Engineer: The target is the CRISPR type III-B/RAMP module-associated protein Cmr5 from Deinococcus, possibly a single domain of it: MTGFDPFAAALNNMTAAKPPSAAAEQRPLTRAQADLKQAVELLEAMNTVSDGVKRNYLRRVKDFPALVMQVGLAQAVAFSVEKAGKSDDDDRGGAHRLLLNHLYAVWRPETQGQPVQLDDGKGREHVLKFLQDLSTAEYRHLTRRTLSAWVYFRRLSESVLDPDGKLGEERP

The starting antibody Fv, with each chain numbered sequentially, is: VH: QVQLVQSGAEVKKPGSSVKVSCKASGYNVEFLFINWVRQAPGQGLEWIGQILIGFELTNYNAKFQGRVTITVDKSTTTAYMELSSLRSEDTAVYFCAGDSVGTDIFGLEYWGQGTTVTVSS VL: DIQMTQSPSSLSASVGDRVTITCKASQDIDNDLAWYQQKPGKAPKFLIYYASSLHWGVPDRFSGSGSGTDFTLTISSLQPEDFATYFCQQTYSSRLTFGQGTKLEIK

A model of the two together, with the target as the first chain:
């Protein structure tokens, strides 16, 4: 049984920002390694986000895969686009804006998680347009791609955002 | 595939500290949360905390906060659990157990052999 | 933290019996529940994840069911090697918690 090379195939999922070690060739990350790294970095960038937004994001990130399986990627995203546009609950709207930014980073890793500007509607329309312009084959591939990468967001979000378990105590 | 090998038994005096190691080997061990779980004689399982090998991301059971430190040496893929201010009720078998974040299998799939820590005068 | 309560705490049964062990969570954990088997002097063995999915190599006489707060582990026809202590564990939160265990003894 041969050892698994953690640098197989999926080079293009992460930026190649790390300096190579002096002793070894730079090897490409596998898709799984790239997806794990991306999720950690995007979640850690949320450290300055309010506890209310973190709490709402934790619920949304955990529920998102089931919603995609139930209603499909486009409808799941459209739900978040709708909620991201509402200002009456900044914590919930903020959580949906972050979720959409993280989804878009998964889809377009060259954007490196830079927020799509979602506060005036044009960014939200851009996200929906992106999905609408896909062929059927591209849409199916993106759905599988999204679910595969989202495992890391679902599994790591609580560990990164609520290491002390305090957020669950404040919210029913 | 993934194997977890722990350090040997320890006998300690109250008030001292113990440091138990858990070496992970096999595929994709950077994806592995190493969890520390203890079992006092005749008792159930108690989770102490965890560390993600590749990113040194830690979570602790609040009961142990302030007494436990979990670290990892990424170059040897070895996790360490240090428990300080030992008391006789800390006498237990200490297990490390692995949960890979890279699969859809949610649970402690891999287990070390256990390390007996005895705290007595 | 999420409290996991198992019942019964111990159970006597004969080879061939159908055995059911229950586990109750203090809050809704969807189906994020694992089951483990532990024999004396050994590390726990992973049996079931996601409430009902059997881990590789686990005999199909083991089954799990439930969602929300109430879960069961069933052994359809008890074998001599099944006498052990069984633990449930929630996987909903990264702050893991176990049930107290159910000791299954030979009658």
């Amino acid at each position: 049984m041969t050892g698994f090379d953690p640098f197989a195939a999926a080079l293009n999922n992460m930026t190649a920002a790390k300096p190579p070690s002096a002793a070894a060739e730079q090897r490409p990350l596998t898709r799984a390694q790239a997806d794990l790294k991306q999720a950690v970095e995007l979640l850690e960038a949320m450290n300055t986000v309010s506890d209310g937004v973190k709490r709402n994001y934790l619920r949304r990130v955990k529920d998102f895969p089931a919603l995609v399986m139930q209603v499909g990627l486009a409808q799941a995203v459209a739900f978040s686009v709708e909620k991201a546009g509402k200002s009456d609950d900044d914590d919930r709207g903020g959580a949906h804006r972050l979720l959409l930014n993280h989804l878009y980073a998964v889809w377009r890793p060259e954007t490196q998680g830079q927020p799509v500007q979602l506060d005036d509607g044009k960014g939200r329309e851009h996200v929906l347009k992106f999905l609408q312009d896909l062929s059927t084959a591209e849409y199916r591939h993106l759905t599988r791609r999204t679910l595969s990468a989202w495992v890391y967001f679902r599994r790591l979000s609580e560990s990164v955002l609520d290491p002390d378990g305090k957020l669950g105590e404040e919210r029913p | 595939q993934v194997q977890l090998v722990q350090s040997g038994a320890e006998v300690k005096k109250p008030g001292s500290s113990v440091k138990v190691s858990c070496k992970a080997s096999g595929y994709n061990v950077e994806f592995l949360f190493i969890n520390w779980v203890r079992q006092a004689p005749g008792q159930g399982l108690e989770w102490i905390g965890q560390i993600l090998i590749g990113f040194e991301l830690t979570n602790y059971n609040a009961k142990f906060q302030g007494r436990v430190t979990i670290t990892v040496d990424k170059s040897t893929t070895t996790a360490y659990m240090e428990l300080s201010s030992l008391r006789s009720e800390d006498t237990a078998v200490y297990f490390c157990a692995g949960d890979s974040v890279g699969t859809d299998i949610f649970g402690l799939e891999y287990w070390g052999q256990g390390t007996t820590v005895t705290v007595s005068s | 933290d999420i409290q996991m309560t198992q019942s019964p705490s111990s159970l006597s049964a004969s080879v061939g019996d159908r055995v059911t062990i229950t586990c109750k969570a203090s809050q809704d954990i969807d189906n994020d529940l694992a089951w483990y088997q532990q024999k004396p002097g050994k590390a726990p063995k992973f049996l079931i994840y996601y409430a009902s999915s059997l881990h590789w190599g686990v005999p199909d006489r083991f089954s799990g069911s439930g969602s929300g707060t109430d879960f069961t582990l069933t052994i359809s026809s008890l074998q001599p090697e099944d006498f052990a202590t069984y633990f449930c564990q929630q996987t909903y939160s990264s702050r893991l918690t176990f049930g107290q265990g159910t000791k299954l003894e030979i009658k």

Analyst: Every structure and binding outcome here comes from computation rather than experiment.

Engineer: The first round makes heavy E30L and light R95H. What happens?

Analyst: It is a predicted loss, so the starting design remains the baseline. Heavy E30 hydrogen-bonds to target Q33, and light R95 rests against target D164 and G165. The variant cannot be placed reliably on the target. Leucine has no side-chain hydrogen bond to offer and histidine lacks arginine's reach, so either replacement could be responsible.

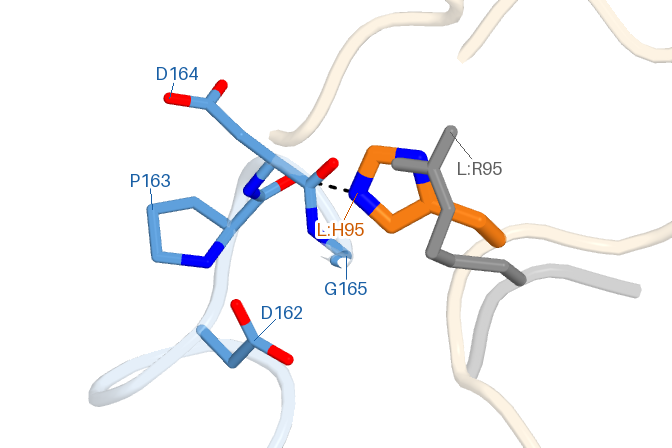
Light R95H is shown near target D164 and G165, with the old side chain gray, the new one orange and target residues blue. Throughout, dashed lines are the polar contacts of just the one model drawn; the text counts only contacts that most of the models share.

Engineer: What about heavy L57K with heavy S100T?

Analyst: The modelled interface deteriorates sharply. In the baseline, heavy L57 in CDR-H2 makes a hydrophobic contact with target V160, and the backbone of heavy S100 in CDR-H3 hydrogen-bonds to target R155. No dependable pose emerges for the variant. A charge beside that valine is plausibly unfavorable, though threonine's branching could also disturb CDR-H3.

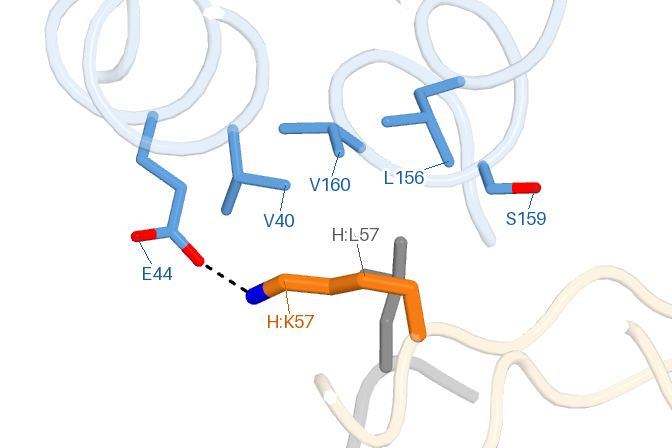
Heavy L57K is shown with target V40, L156 and V160.

Engineer: And heavy L52Q with heavy V101I?

Analyst: The prediction is essentially unchanged, and neither is kept. Heavy position 52 only grazes target L156, whether as leucine or glutamine. Heavy I101 retains valine's contacts with target Y152 and L156 and adds R155, while heavy F106 reaches target R154. The extra contacts bring no clear net benefit.

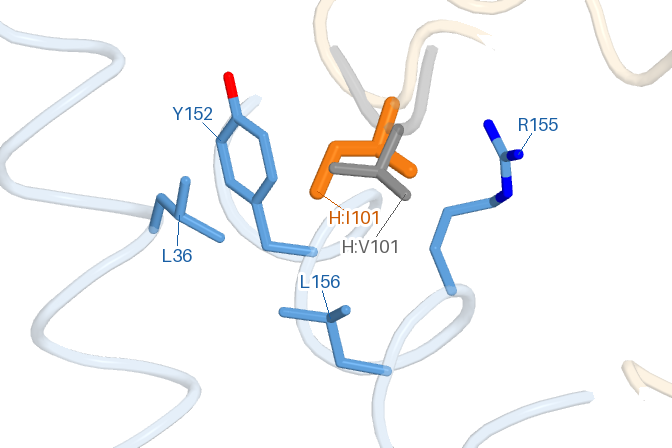
Heavy V101I is shown with target Y152, R155 and L156.

Engineer: How do heavy Y27K and heavy F55V fare?

Analyst: They give a predicted gain, and both enter the baseline. Heavy position 27 in CDR-H1 has no lasting target contact either way. In CDR-H2, heavy F55 lies against target L36, K37 and V40, whereas valine touches only L36. Elsewhere, heavy L52 settles against target L156, heavy F106 meets target R154, and light D30 forms a salt bridge with target R59, although light S94 loses its backbone bond to target E158. The smaller side chain may let the antibody seat differently, but its effect is not isolated.

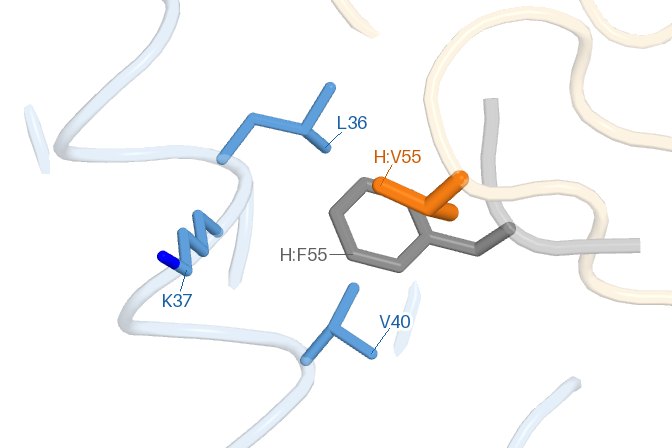
Heavy F55V is shown with target L36, K37 and V40.

Engineer: What comes of heavy D99N and heavy V101W?

Analyst: A large predicted loss. Heavy D99 forms a salt bridge with target R155, and heavy V101 now nestles against target Y152, R155 and L156. The variant has no trustworthy placement. Asparagine removes the charge and tryptophan may be too bulky for that spot, and either could unsettle CDR-H3.

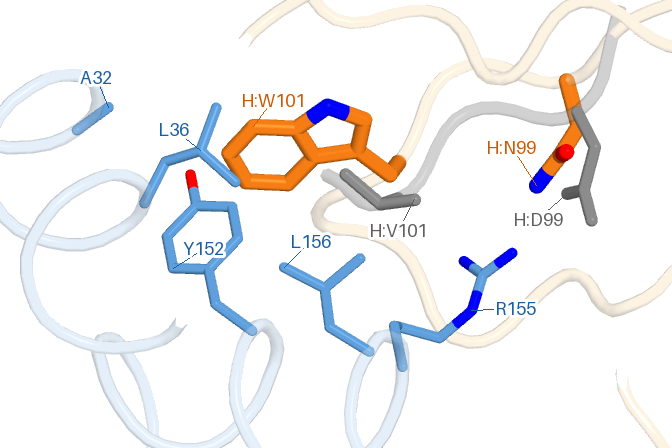
Heavy V101W and D99N are laid onto the earlier design's pose, near target Y152, R155 and L156.

Engineer: Next is heavy N59Y with heavy S100K.

Analyst: The modelled interface holds about level, so the baseline stays. Tyrosine keeps asparagine's contacts with target S159 and P163 and adds packing and a hydrogen bond to E158. Against that, heavy K100 only brushes target R155, the backbone bonds to that arginine from heavy positions 100 and 103 disappear, and light D30 loses its bridge to target R59. The effects may cancel.

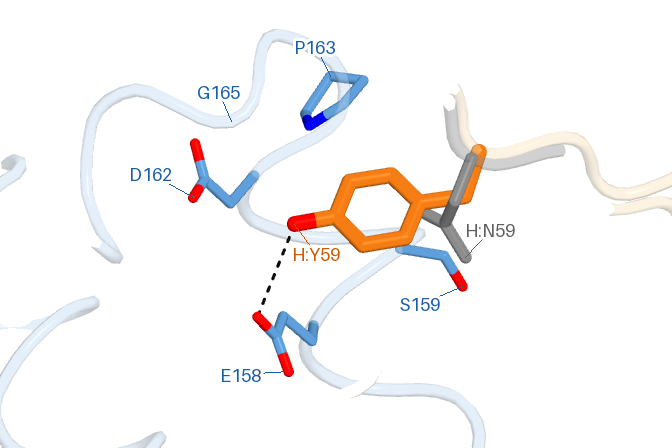
Heavy N59Y is shown near target E158, S159 and P163, with the old binder laid onto the new pose.

Engineer: What does heavy V101I do alongside light L96T?

Analyst: The modelled interface improves, and both are carried forward. Isoleucine touches target Y152, R155 and L156, just as valine does, and light position 96 in CDR-L3 has no persistent target contact before or after. What is new is a backbone hydrogen bond from heavy I105 to target R155 and a salt bridge from light R95 to target D164. Isoleucine may fill its site better, or threonine may shift the neighboring arginine. Heavy V101I also appears in the level round with heavy L52Q, so it cannot simply take the credit.

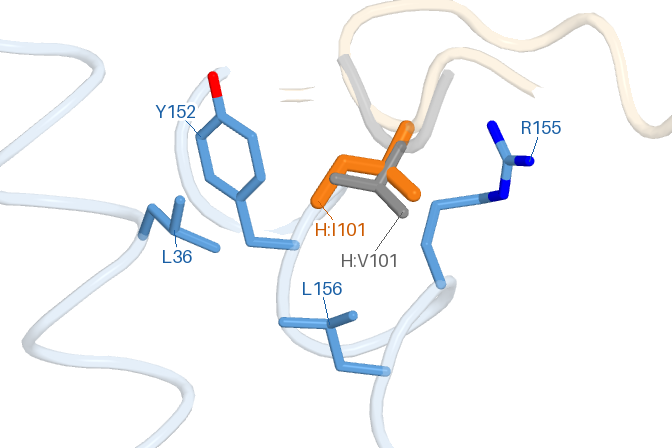
Heavy V101I is shown with target L36, Y152, R155 and L156.

Engineer: And light D30Y with light Y92V?

Analyst: That pair brings a large predicted loss. Light D30 in CDR-L1 by now forms salt bridges with target R59 and K62, while tyrosine there finds no stable partner. Light Y92 hydrogen-bonds to target R171, whereas valine merely skims target K62 and E158. New bonds from light S93 and S94 to target E158 apparently do not compensate.

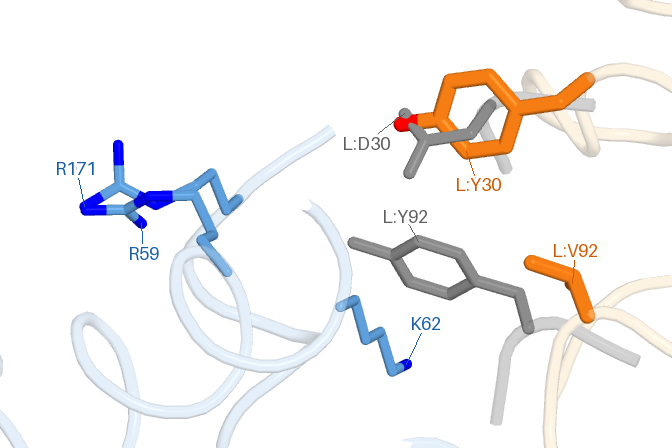
Light Y92V and D30Y are shown with target R59, K62 and R171.

Engineer: Suppose light D30Y comes with heavy F106K instead.

Analyst: Again the modelled interface deteriorates badly. Heavy F106 lies against target R154 and R155; lysine keeps only R155 and puts a positive charge beside it. The backbone bonds from heavy S100 and T103 to that arginine vanish, as do the light D30 salt bridges. Repulsion is a plausible contributor, though the missing aspartate is common to both rounds.

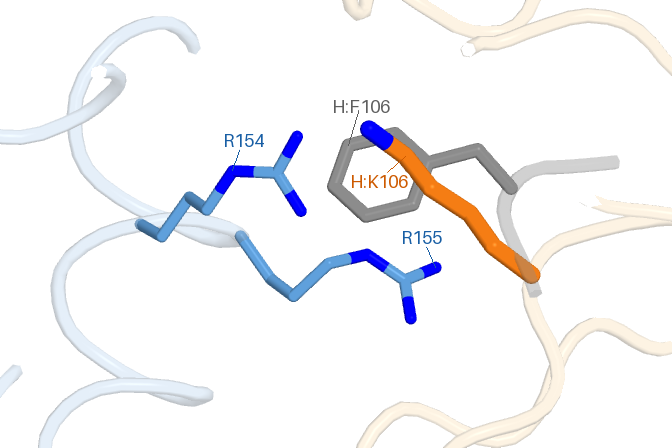
Heavy F106K is shown with target R154 and R155.

Engineer: How about heavy L52Y and heavy T103I?

Analyst: The predicted loss is large. In the baseline, heavy L52 touches target L156 and the backbone of heavy T103 bonds to target R155. The variant's position is uncertain. Isoleucine could in principle keep a backbone bond, so crowding by either larger side chain, or a changed loop shape, is a reasonable guess.

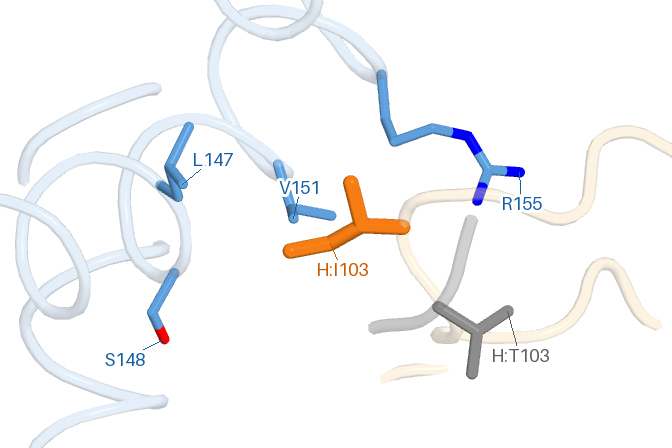
Heavy T103I is laid onto the earlier design's pose, near target S148, V151 and R155.

Engineer: What follows from heavy K27Y and heavy S100D?

Analyst: A predicted gain, and the baseline takes both, restoring the original tyrosine. Heavy position 27 still has no regular target contact. Heavy D100 makes the same backbone bond to target R155 as serine, while heavy I105 loses its own. The contacts do not explain the gain. A negative charge near the arginine might help, but the level round with lysine here argues against a simple charge rule.

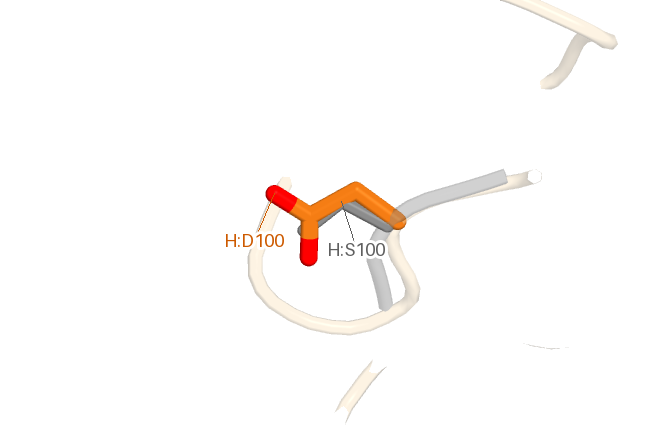
Heavy S100D is shown with no target residue close enough to be drawn.

Engineer: Then heavy L57E with heavy D100N?

Analyst: The modelled interface deteriorates steeply. With no credible pose for the variant, only the old contacts offer guidance. Glutamate brings a charge to where leucine meets target V160, and asparagine removes one from a residue whose backbone bonds to target R155. Their shares cannot be separated.

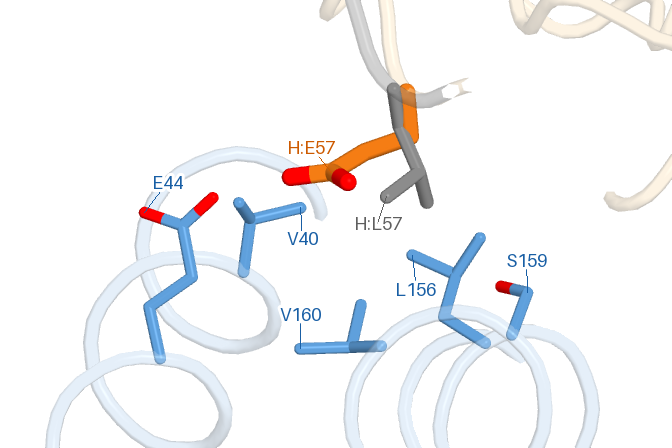
Heavy L57E is shown with target V40, E44 and V160.

Engineer: What about heavy L57Q with heavy G102I?

Analyst: This too is a large predicted loss. Glutamine still touches target V160, but nearby heavy N59 loses its hydrogen bonds to target S159. Heavy G102 lightly contacts target V151 and Y152; isoleucine grazes only Y152, and heavy D100 loses its bond to target R155. Glutamine may suit the valine poorly, or CDR-H3 may need glycine's flexibility.

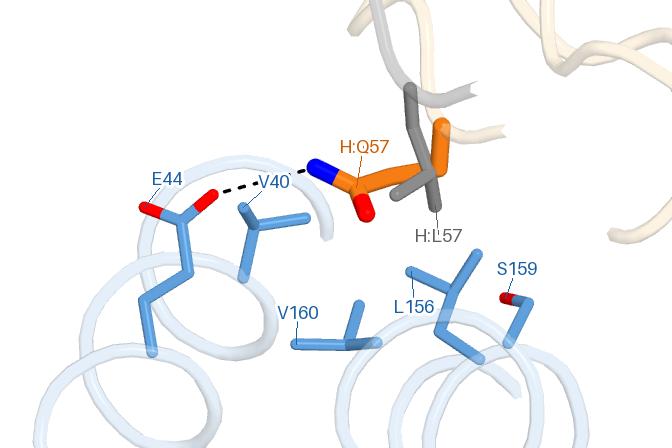
Heavy L57Q is shown with target L156, S159 and V160.

Engineer: How do heavy I101L and light R95K turn out?

Analyst: The modelled interface deteriorates greatly, although both replacements are conservative. Leucine keeps isoleucine's partners, target Y152, R155 and L156. Light R95 holds target D164 by a salt bridge and a hydrogen bond to its backbone; lysine still touches D164 but loses both, bonding to the backbone of target P163 instead. Heavy N59 also lets go of target S159. The lost polar contacts may matter, though leucine's different branching cannot be excluded.

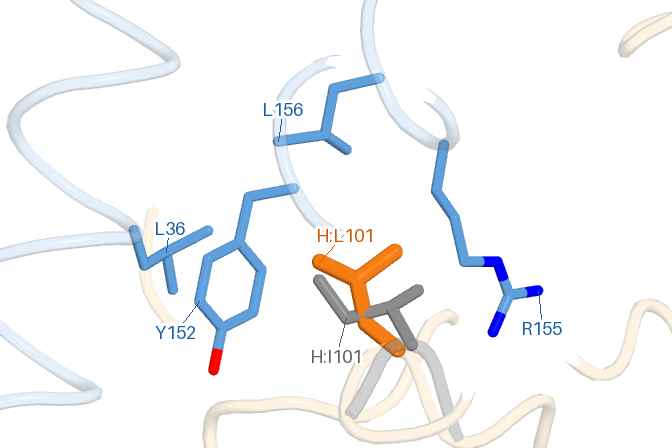
Heavy I101L is shown near target Y152, R155 and L156, with the old binder laid onto the new pose.

Engineer: And heavy F31Y with heavy L52R?

Analyst: A large predicted loss results. Heavy F31 in CDR-H1 sits among target A32, Q33, L36 and Y152, and heavy L52 meets target L156. The variant cannot be positioned with confidence. These largely nonpolar surroundings may accommodate a hydroxyl or a long, charged side chain poorly.

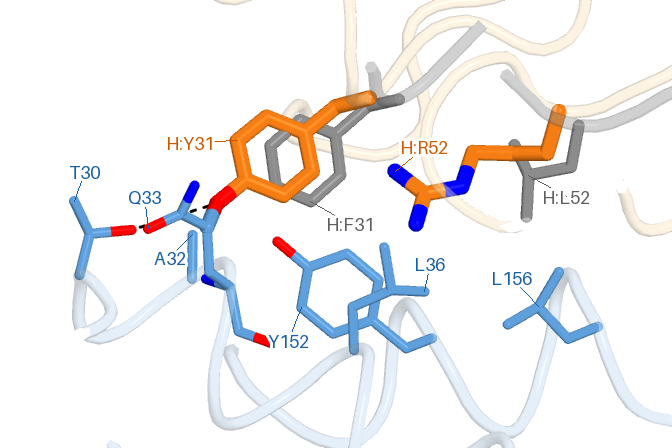
Heavy F31Y and L52R are shown with target A32, Q33, L36, Y152 and L156.

Engineer: What do heavy L57E and heavy I105E give?

Analyst: The modelled interface deteriorates severely, and the baseline stands. Heavy L57 contacts target V160, while heavy I105 only skims target R155. No reliable pose shows what the glutamates do. Every round replacing heavy L57 with a polar or charged residue fares badly, suggesting a hydrophobic preference, although each includes another replacement.

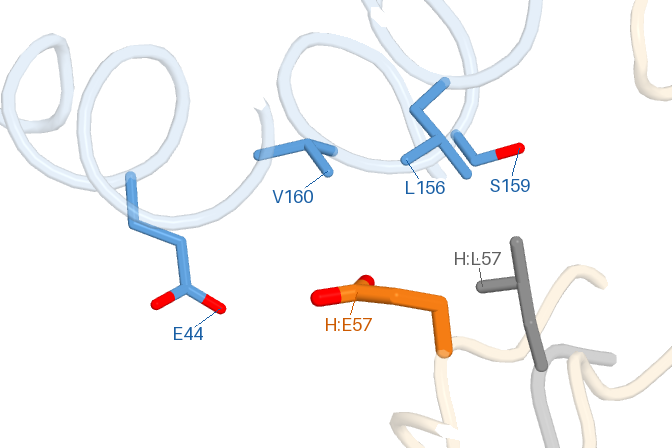
Heavy L57E is shown with target E44, L156, S159 and V160.

Engineer: Which design is best overall?

Analyst: The one carrying heavy F55V, S100D and V101I with light L96T, a large predicted gain over the start with a confidently modelled interface: VH: QVQLVQSGAEVKKPGSSVKVSCKASGYNVEFLFINWVRQAPGQGLEWIGQILIGVELTNYNAKFQGRVTITVDKSTTTAYMELSSLRSEDTAVYFCAGDDIGTDIFGLEYWGQGTTVTVSS VL: DIQMTQSPSSLSASVGDRVTITCKASQDIDNDLAWYQQKPGKAPKFLIYYASSLHWGVPDRFSGSGSGTDFTLTISSLQPEDFATYFCQQTYSSRTTFGQGTKLEIK

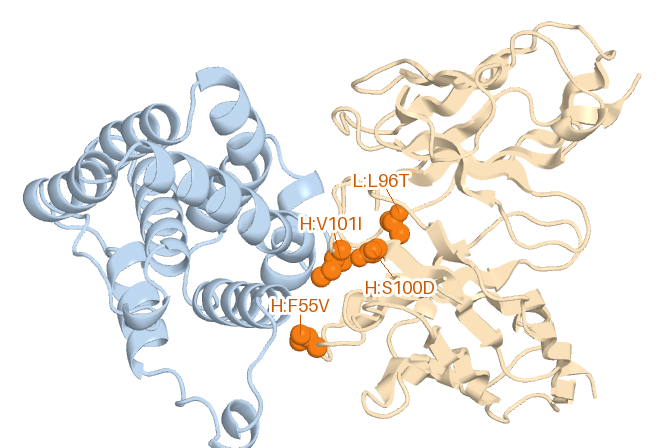
The whole final complex is shown with the target pale blue, the binder pale orange and side chains that differ from the start as orange spheres.

Engineer: So what does this target want from a binder?

Analyst: The predictions favor nonpolar side chains against the helical surface formed by target L36, V40, Y152, L156 and V160. Heavy F31, F33, L52, V55, L57 and I101 supply them, and a small one suffices at heavy position 55. Target R155 is best surrounded by an acid at heavy D99, backbone bonds from heavy D100 and T103, and the aromatic ring of heavy F106. Heavy E30 and N59 add hydrogen bonds to target Q33 and S159, respectively.

On the light chain they favor complementary charges: light D30 and D32 at the basic patch of target R59 and K62, and arginine at light position 95 for target D164. They disfavor polar or charged residues at heavy position 57, a positive charge at heavy 52 or 106, much more bulk at heavy 52, 101 or 102, and giving up the salt bridges. Because the replacements come in pairs, each single-position preference remains an inference.